# Which side chains suit the strand edge of a polymer-forming cytoskeletal protein?

An arginine projects from an exposed β-strand of the target, a polymer-forming cytoskeletal protein, with an isoleucine and a leucine on either side of it. A 76-residue minibinder is modelled against this edge. Every complex described here is a computed model, and every binding outcome is a prediction drawn from those models, not a measurement.

Target sequence: MKPKTINVTLLATGLVVQGDLILDHGMSAFALVSGSIISTAGLLHIGQGGMIKGKVQGEIVRIDGVVEGDVHAREMLEINGVVKGNVYYCGTIRLGPHAALNGQLKRVPRELTIEAPTAGAPLTDDTNTTALPTS

Starting binder: SNSYRSSSLKRLLKALKRAADAGEKLELDIYPESEDRSAVEVRRKDGTVERFPGLSYEELKEVVKEWEKLNERVEQ

The predicted pose of the binder on its target:
């Protein structure tokens, strides 16, 4: 059995990011991010004082800061700060006593919680296009 | 049926209103149970937890909307 490696990215106070962040591990973000944050594993934590203007998507998501955009959380979502957008989820939700949700909770099937490139950049693995008639 | 939905939903809405009347904001924990059913747990400031099982998705939406409304009232 291989040892478990735990990686966590920290975006400290004072950092400003313009662009999307895609990672395969946990993150604590106290920065200003204009773009989406998409994590495929670990805890995606938007820290108090952090502000995300875009989509936040992860397995386990905790929002202590501000998200102006939609949130997608497959296993768990905890909101203690502000979300201005809709929440797409299939697991557990915790709404803290000081949380503000300016949007709807939308429970979706597990496979739909991880969405959805509305930016028009579909990255589909086309493993076999020869099965389709092209003429 | 509506009667099962009314029981859990009514109890939960009363718990939210009691907390708001006492000036207390509540934490809501929402747990999927099956299909379209969820349980809600309400955690009070004194640490007590009350569980409200068997809520439909529509009932859950109503609970969250009421929770938001009552939180606004407490802030005023």
């Amino acid at each position: 059995m291989k040892p478990k490696t735990i990686n966590v990215t920290l975006l400290a106070t004072g950092l400003v990011v313009q662009g999307d962040l895609i990672l395969d591990h946990g993150m604590s973000a106290f920065a200003l991010v204009s773009g989406s944050i998409i994590s495929t594993a670990g805890l995606l934590h938007i820290g108090q004082g952090g502000m995300i203007k875009g989509k936040v998507q992860g397995e386990i998501v905790r929002i202590d800061g501000v998200v102006e955009g939609d949130v997608h959380a497959r296993e768990m979502l905890e909101i203690n700060g502000v979300v201005k957008g809709n929440v797409y989820y299939c697991g557990t939700i915790r709404l803290g006593p000081h949380a503000a949700l300016n949007g709807q909770l939308k429970r979706v099937p597990r496979e739909l919680t991880i969405e959805a490139p509305t930016a028009g950049a579909p990255l589909t693995d086309d493993t076999n296009t020869t099965a389709l008639p092209t003429s | 049926s509506n009667s099962y939905r009314s029981s859990s939903l009514k109890r939960l809405l009363k718990a939210l209103k009691r907390a708001a009347d006492a000036g207390e904001k509540l934490e809501l924990d929402i747990y999927p149970e099956s299909e379209d059913r969820s349980a809600v747990e309400v955690r009070r400031k004194d640490g007590t937890v009350e569980r409200f099982p068997g809520l439909s998705y529509e009932e859950l939406k109503e609970v969250v909307k009421e929770w938001e409304k009552l939180n606004e009232r407490v802030e005023q």

The binder's first strand pairs with the target through backbone hydrogen bonds, from Leu28 to target Leu95 and from Ile30 to target Ile93. Binder Glu27 and Asp29 form salt bridges with that arginine, Arg94, while the binder's second helix covers target Leu95 and Leu105.

All mutations are in the binder, and any residue numbered above 76 is the target's. Each mutant is compared with the parent sequence, meaning the best design so far, and its mutations are dropped unless I say they are kept.

## The second helix and the paired strand

Glu68→Gln is worth a look, because it is predicted to improve binding greatly. The glutamate, on the second helix, only grazes target Leu101, whereas glutamine rests against it and hydrogen bonds to its backbone. A neutral amide can donate a hydrogen bond and costs less to bury than a carboxylate, which probably suits this spot. Gln68 joins the parent sequence.

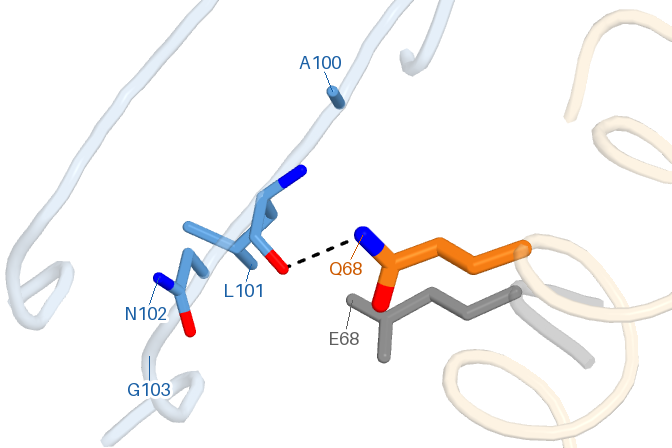
Glu68→Gln, with the old side chain in gray, the new one in orange, and target Ala100, Leu101, Asn102 and Gly103 in blue. Each close-up shows one of several predicted models, with close polar atoms joined by dashes; only those that persist from model to model count as bonds in the text.

The Pro32→Ser mutant should bind less avidly than the parent sequence, by prediction. Proline, in the first strand, nestles against target Gly91 and Arg107. Serine trades that fit for a hydrogen bond to Arg107, apparently a poor exchange.

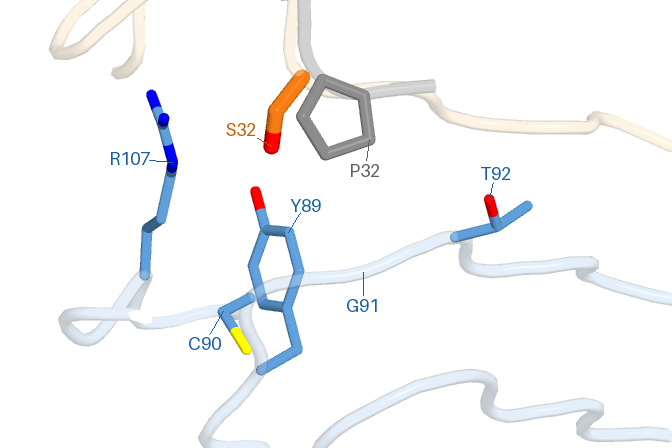
Pro32→Ser beside target Cys90, Gly91 and Arg107.

For the variant combining Leu28→Tyr, Asp29→Gln, Pro32→Ile and Lys61→Gln, the modelled interface binds about the same. Tyr28 leans on target Leu95, Ile32 covers Cys90, Gly91 and Arg107, and Gln61 hydrogen bonds to the Leu105 backbone. Gln29 meets Thr92 and replaces the Arg94 salt bridge with a hydrogen bond. Binder Tyr31, Arg37 and Tyr57 lose contacts, so gains and losses may cancel.

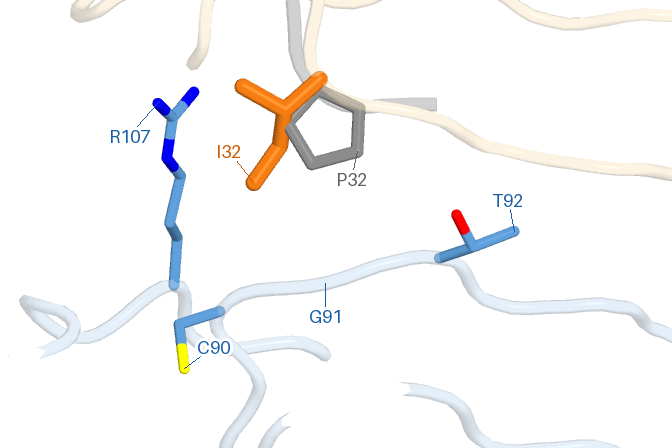
Pro32→Ile with target Cys90, Gly91, Thr92 and Arg107.

With Ile30→Ser in place, the binder is predicted to fall far short of the parent sequence. The backbone hydrogen bond to target Ile93 survives, but the side-chain contact with it disappears. Strand pairing alone seems insufficient here, since a small polar serine cannot cover the hydrophobic surface as isoleucine does.

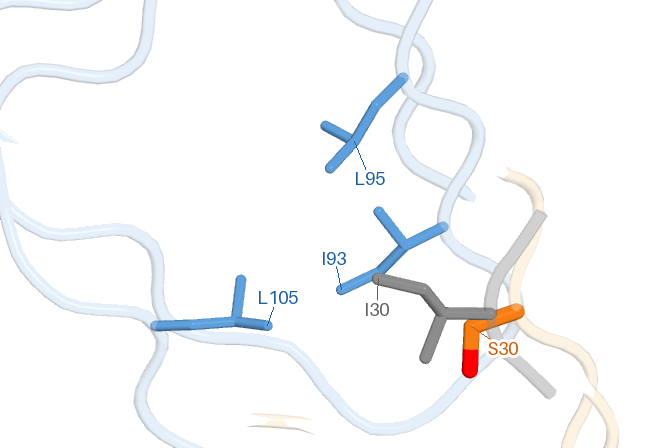
Ile30→Ser facing target Ile93, Leu95 and Leu105.

Tyr57→Phe is worth a look, because it hardly moves predicted binding. Removing the hydroxyl from this helix residue costs a hydrogen bond to the backbone of target Leu105, while the ring now lies against Arg107. Either the bond contributes little or the new contact makes up for it.

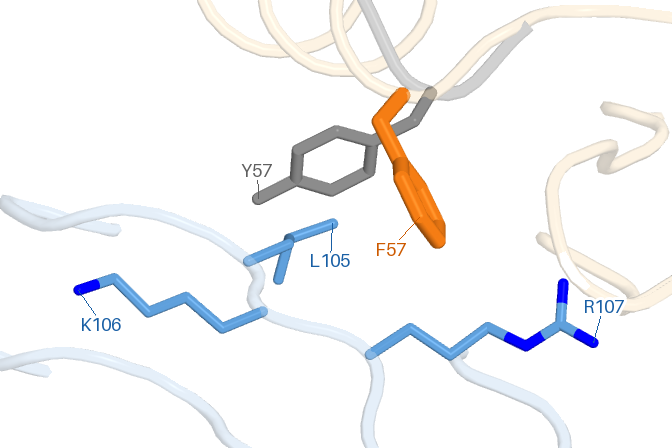
Tyr57→Phe near target Leu105, Lys106 and Arg107.

The Pro32→Gln mutant is expected to bind less avidly than the parent sequence. Glutamine still reaches target Arg107 but lets go of Gly91, and new contacts elsewhere, including a hydrogen bond from binder Glu75 to His98, do not compensate. Serine also loses Gly91, whereas isoleucine keeps it in the tolerated combination, suggesting that nonpolar contact there matters.

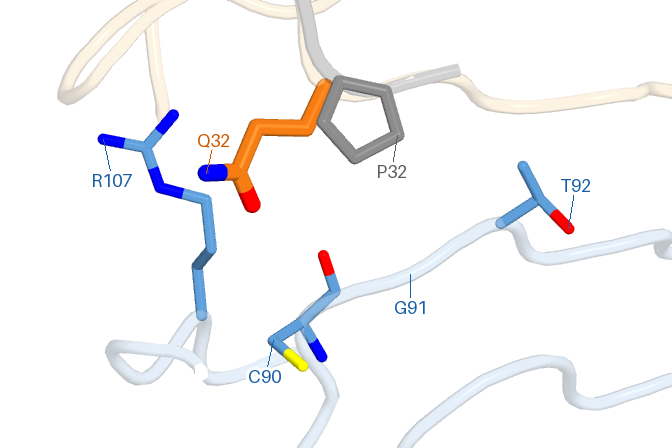
Pro32→Gln alongside target Cys90, Gly91, Thr92 and Arg107.

## Around target Arg94 and Arg107

For the variant with Lys17→Val, Asp29→Ile, Glu35→Pro and Ser38→Val, the computed interface binds worse. Ile29 lies against target Arg94 without the salt bridge, Pro35 only skims Arg107, and neither valine makes steady contact. Binder Pro32 and Arg37 lose their hold on Arg107, and Tyr57 loses its bond to Leu105. Disturbance at that end may explain the decline, but no single mutation can be blamed.

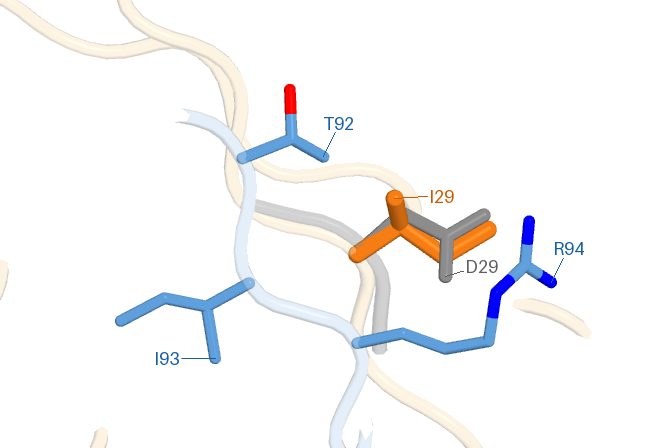
Asp29→Ile opposite target Thr92, Ile93 and Arg94.

With Glu27→Val, Leu60→Lys, Lys61→Ile and Gln68→Thr in place, the binder is predicted to underperform the parent sequence badly. Val27 touches target Arg94 and Pro97 but cannot form the salt bridge, and Lys60 loses leucine's faint contact with Tyr89. Ile61 gains Leu105, and Thr68 preserves the Leu101 interactions. The missing charge pair is one plausible cause, and replacing a hydrophobic helix residue with lysine is another.

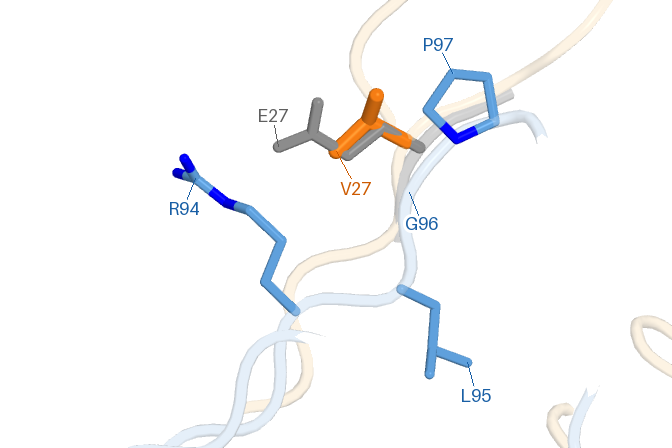
Glu27→Val with target Arg94, Leu95, Gly96 and Pro97.

The combination of Leu26→Thr, Asp29→Val, Ser34→Thr and Glu35→Pro is worth a look, because it improves predicted binding. Val29 exchanges the salt bridge for close contact with target Arg94, and binder Leu28 settles onto Leu95, although Trp67 leaves Ala99. Thr34 keeps a backbone hydrogen bond to Arg107, while Thr26 and Pro35 remain peripheral. Valine and threonine favor β-structure, so they may steady the paired strand. All four mutations enter the parent sequence.

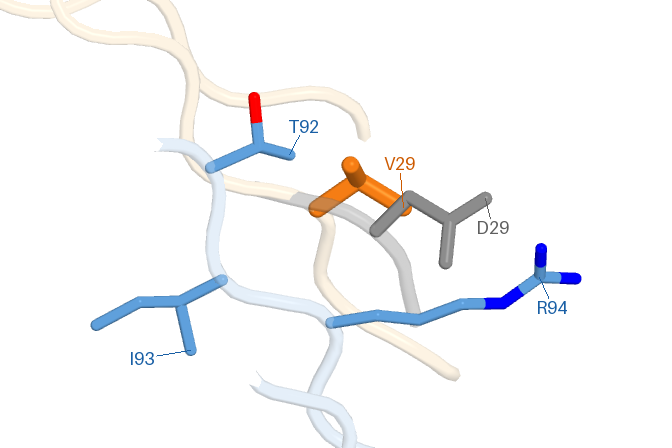
Asp29→Val across from target Thr92, Ile93 and Arg94.

The Pro35→Glu mutant is expected to bind about as well as the new parent sequence. This reversion gives the loop a backbone hydrogen bond to target Arg107, which proline merely brushes. Proline therefore seems unnecessary for the preceding gain, though it stays in the parent sequence.

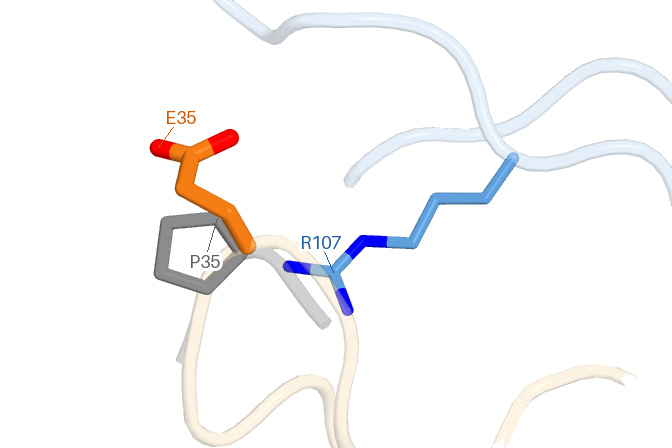
Pro35→Glu next to target Arg107.

For the variant carrying Glu27→Tyr, Pro35→Arg, Asp36→Tyr and Leu60→Trp, the modelled interface binds far worse. Tyr27 sits against target Gly96 and Pro97 but abandons Arg94. Trp60 gains contact with Tyr89 and Leu105, while the new loop residues scarcely engage the target. Loss of the Glu27 salt bridge again coincides with a mutation at position 60, so their effects cannot be separated.

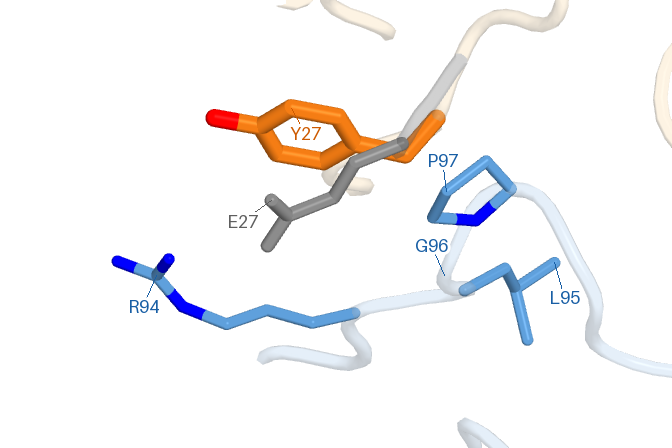
Glu27→Tyr beside target Arg94, Leu95, Gly96 and Pro97.

## Target Thr92, the Pro97 loop and the binder's first helix

With Tyr31→Glu in place, the binder is predicted to roughly match the parent sequence. The tyrosine ring rests on target Thr92, which glutamate hardly reaches. Neighboring side chains in a strand point opposite ways, so position 31 probably faces away from the hydrophobic patch under Ile30 and can accept a charge.

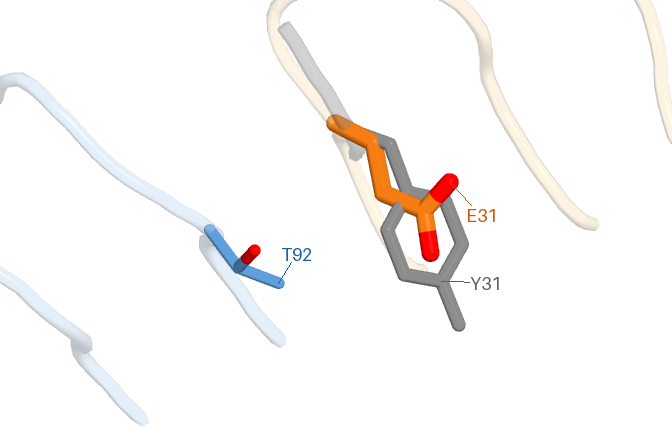
Tyr31→Glu near target Thr92.

Lys25→Arg is worth a look, because it leaves predicted binding essentially unchanged. Both side chains reach from a binder loop to target Pro97 and His98, and arginine adds a hydrogen bond to the Pro97 backbone. Competition from water may leave that bond with little net value.

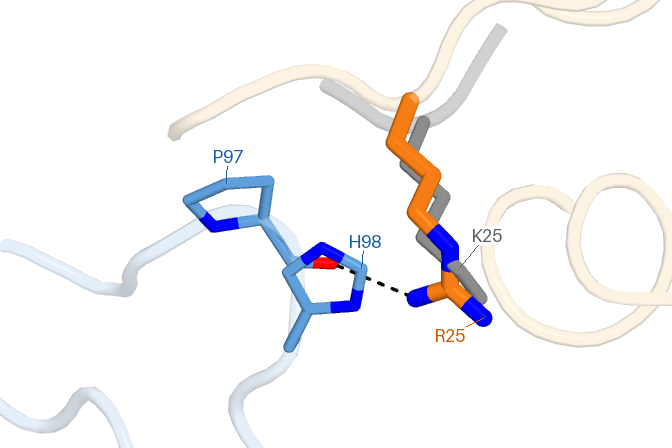
Lys25→Arg with target Pro97 and His98.

The Lys17→Val mutant is expected to bind much as the parent sequence does. Neither side chain at this first-helix position makes lasting contact with the target. This suggests that the earlier combination containing Val17 suffers from its other mutations, although the parent sequence differs.

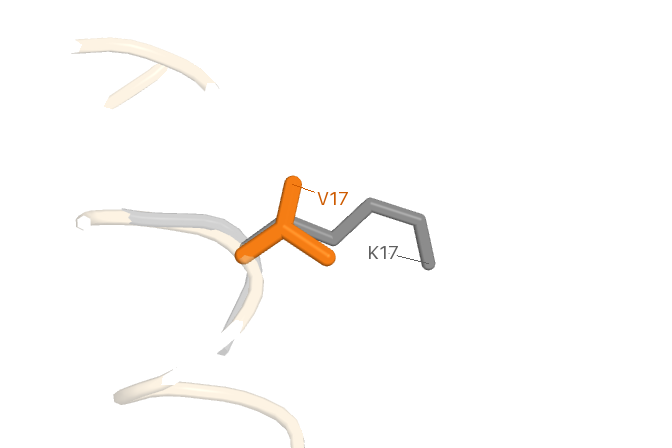
Lys17→Val, with no target residue close enough to be drawn.

## The surface around target Leu95 and Leu101

For the Leu28→Tyr variant, the computed interface binds far worse. Tyrosine retains both the backbone hydrogen bond and the side-chain contact with target Leu95, but binder Val64 loses touch with that leucine. The larger ring may crowd the helix away. Tyr28 is tolerated in the earlier combination with Gln29, Ile32 and Gln61, so any such penalty seems to depend on the surrounding sequence.

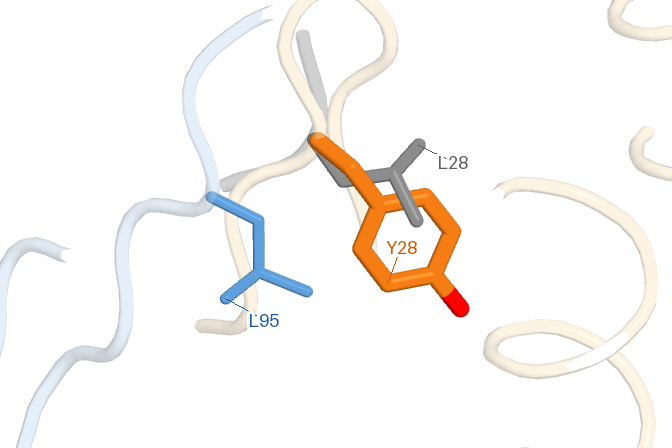
Leu28→Tyr against target Leu95.

With Leu28→Gly in place, the binder is predicted to underperform the parent sequence. The backbone bond persists, but target Leu95 loses side-chain contact with both position 28 and Val64. Glycine probably leaves a gap and loosens the strand. In this background, leucine appears to be a better size than either replacement.

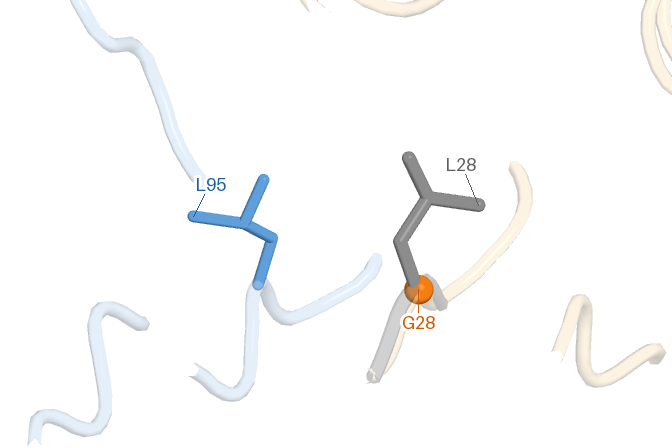
Leu28→Gly beside target Leu95.

The combination of Glu27→Asn, Ile30→Trp, Gln68→Leu and Gln76→Asn is worth a look, because it severely impairs predicted binding. In the parent sequence, the first three positions engage target Arg94, Ile93 and Leu101, respectively, while Gln76 only grazes His98. The mutant cannot be placed reliably on the target, so there are no new contacts to explain the result. Lost charge, added bulk and a missing amide could each contribute.

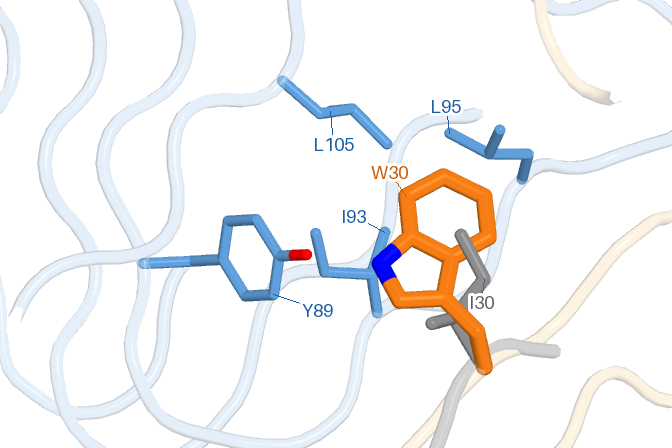
Ile30→Trp, with the mutant laid onto the parent sequence's pose, near target Tyr89, Ile93, Leu95 and Leu105.

The mutant with Thr26→Gln, Glu27→Gln, Ser38→Trp and Gln68→Met is expected to bind much less avidly than the parent sequence. Gln27 reduces the salt bridge with target Arg94 to a hydrogen bond. Met68 still contacts Ala100 and Leu101 but loses the bond to the Leu101 backbone. Trp38 gains contact with Arg107, and Gln26 stays marginal. The weakened polar interactions are the likeliest causes, though neither is tested alone.

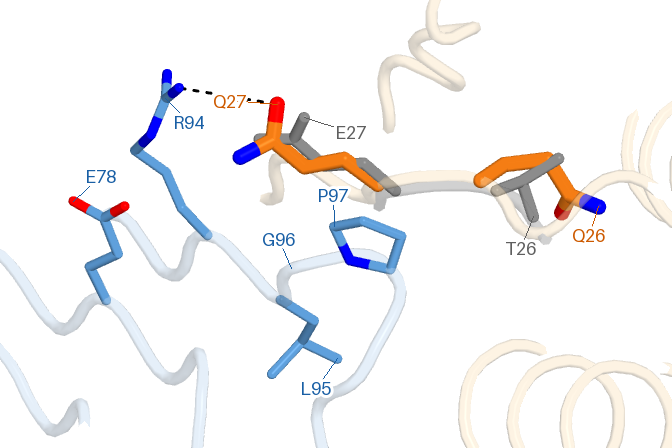
Glu27→Gln and Thr26→Gln with target Glu78, Arg94, Leu95, Gly96 and Pro97.

## The interface as a whole

The best design carries Leu26→Thr, Asp29→Val, Ser34→Thr, Glu35→Pro and Glu68→Gln. Its interface is modelled with confidence, and it is predicted to bind far better than the starting binder.

Final binder: SNSYRSSSLKRLLKALKRAADAGEKTELVIYPETPDRSAVEVRRKDGTVERFPGLSYEELKEVVKEWQKLNERVEQ

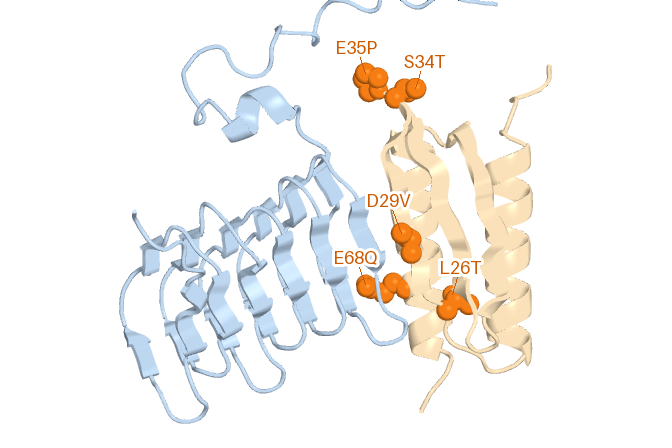
The final complex, with the target in pale blue, the binder in pale orange, and side chains that differ from the start as orange spheres.

The predictions favor a paired strand backed by well-fitted nonpolar side chains: binder Leu28 on target Leu95, Ile30 on Ile93, and Pro32 against Gly91 and Arg107. On the helix, Val64 and Trp67 help cover Leu95, and the clearest single gain comes from a neutral glutamine at 68 that hydrogen bonds to the Leu101 backbone. Beside target Arg94, position 29 can be valine, while position 27 seems best left as glutamate, although it is only ever replaced alongside other mutations.

Binder positions 17, 25, 31, 35 and 57 tolerate the single mutations tried. The predictions argue against stripping back the side chains at 28 or 30, putting tyrosine at 28 on its own, or placing a polar residue at 32. More tentatively, they disfavor giving up the charge at 27 or the hydrogen bond at 68, even for extra contact elsewhere.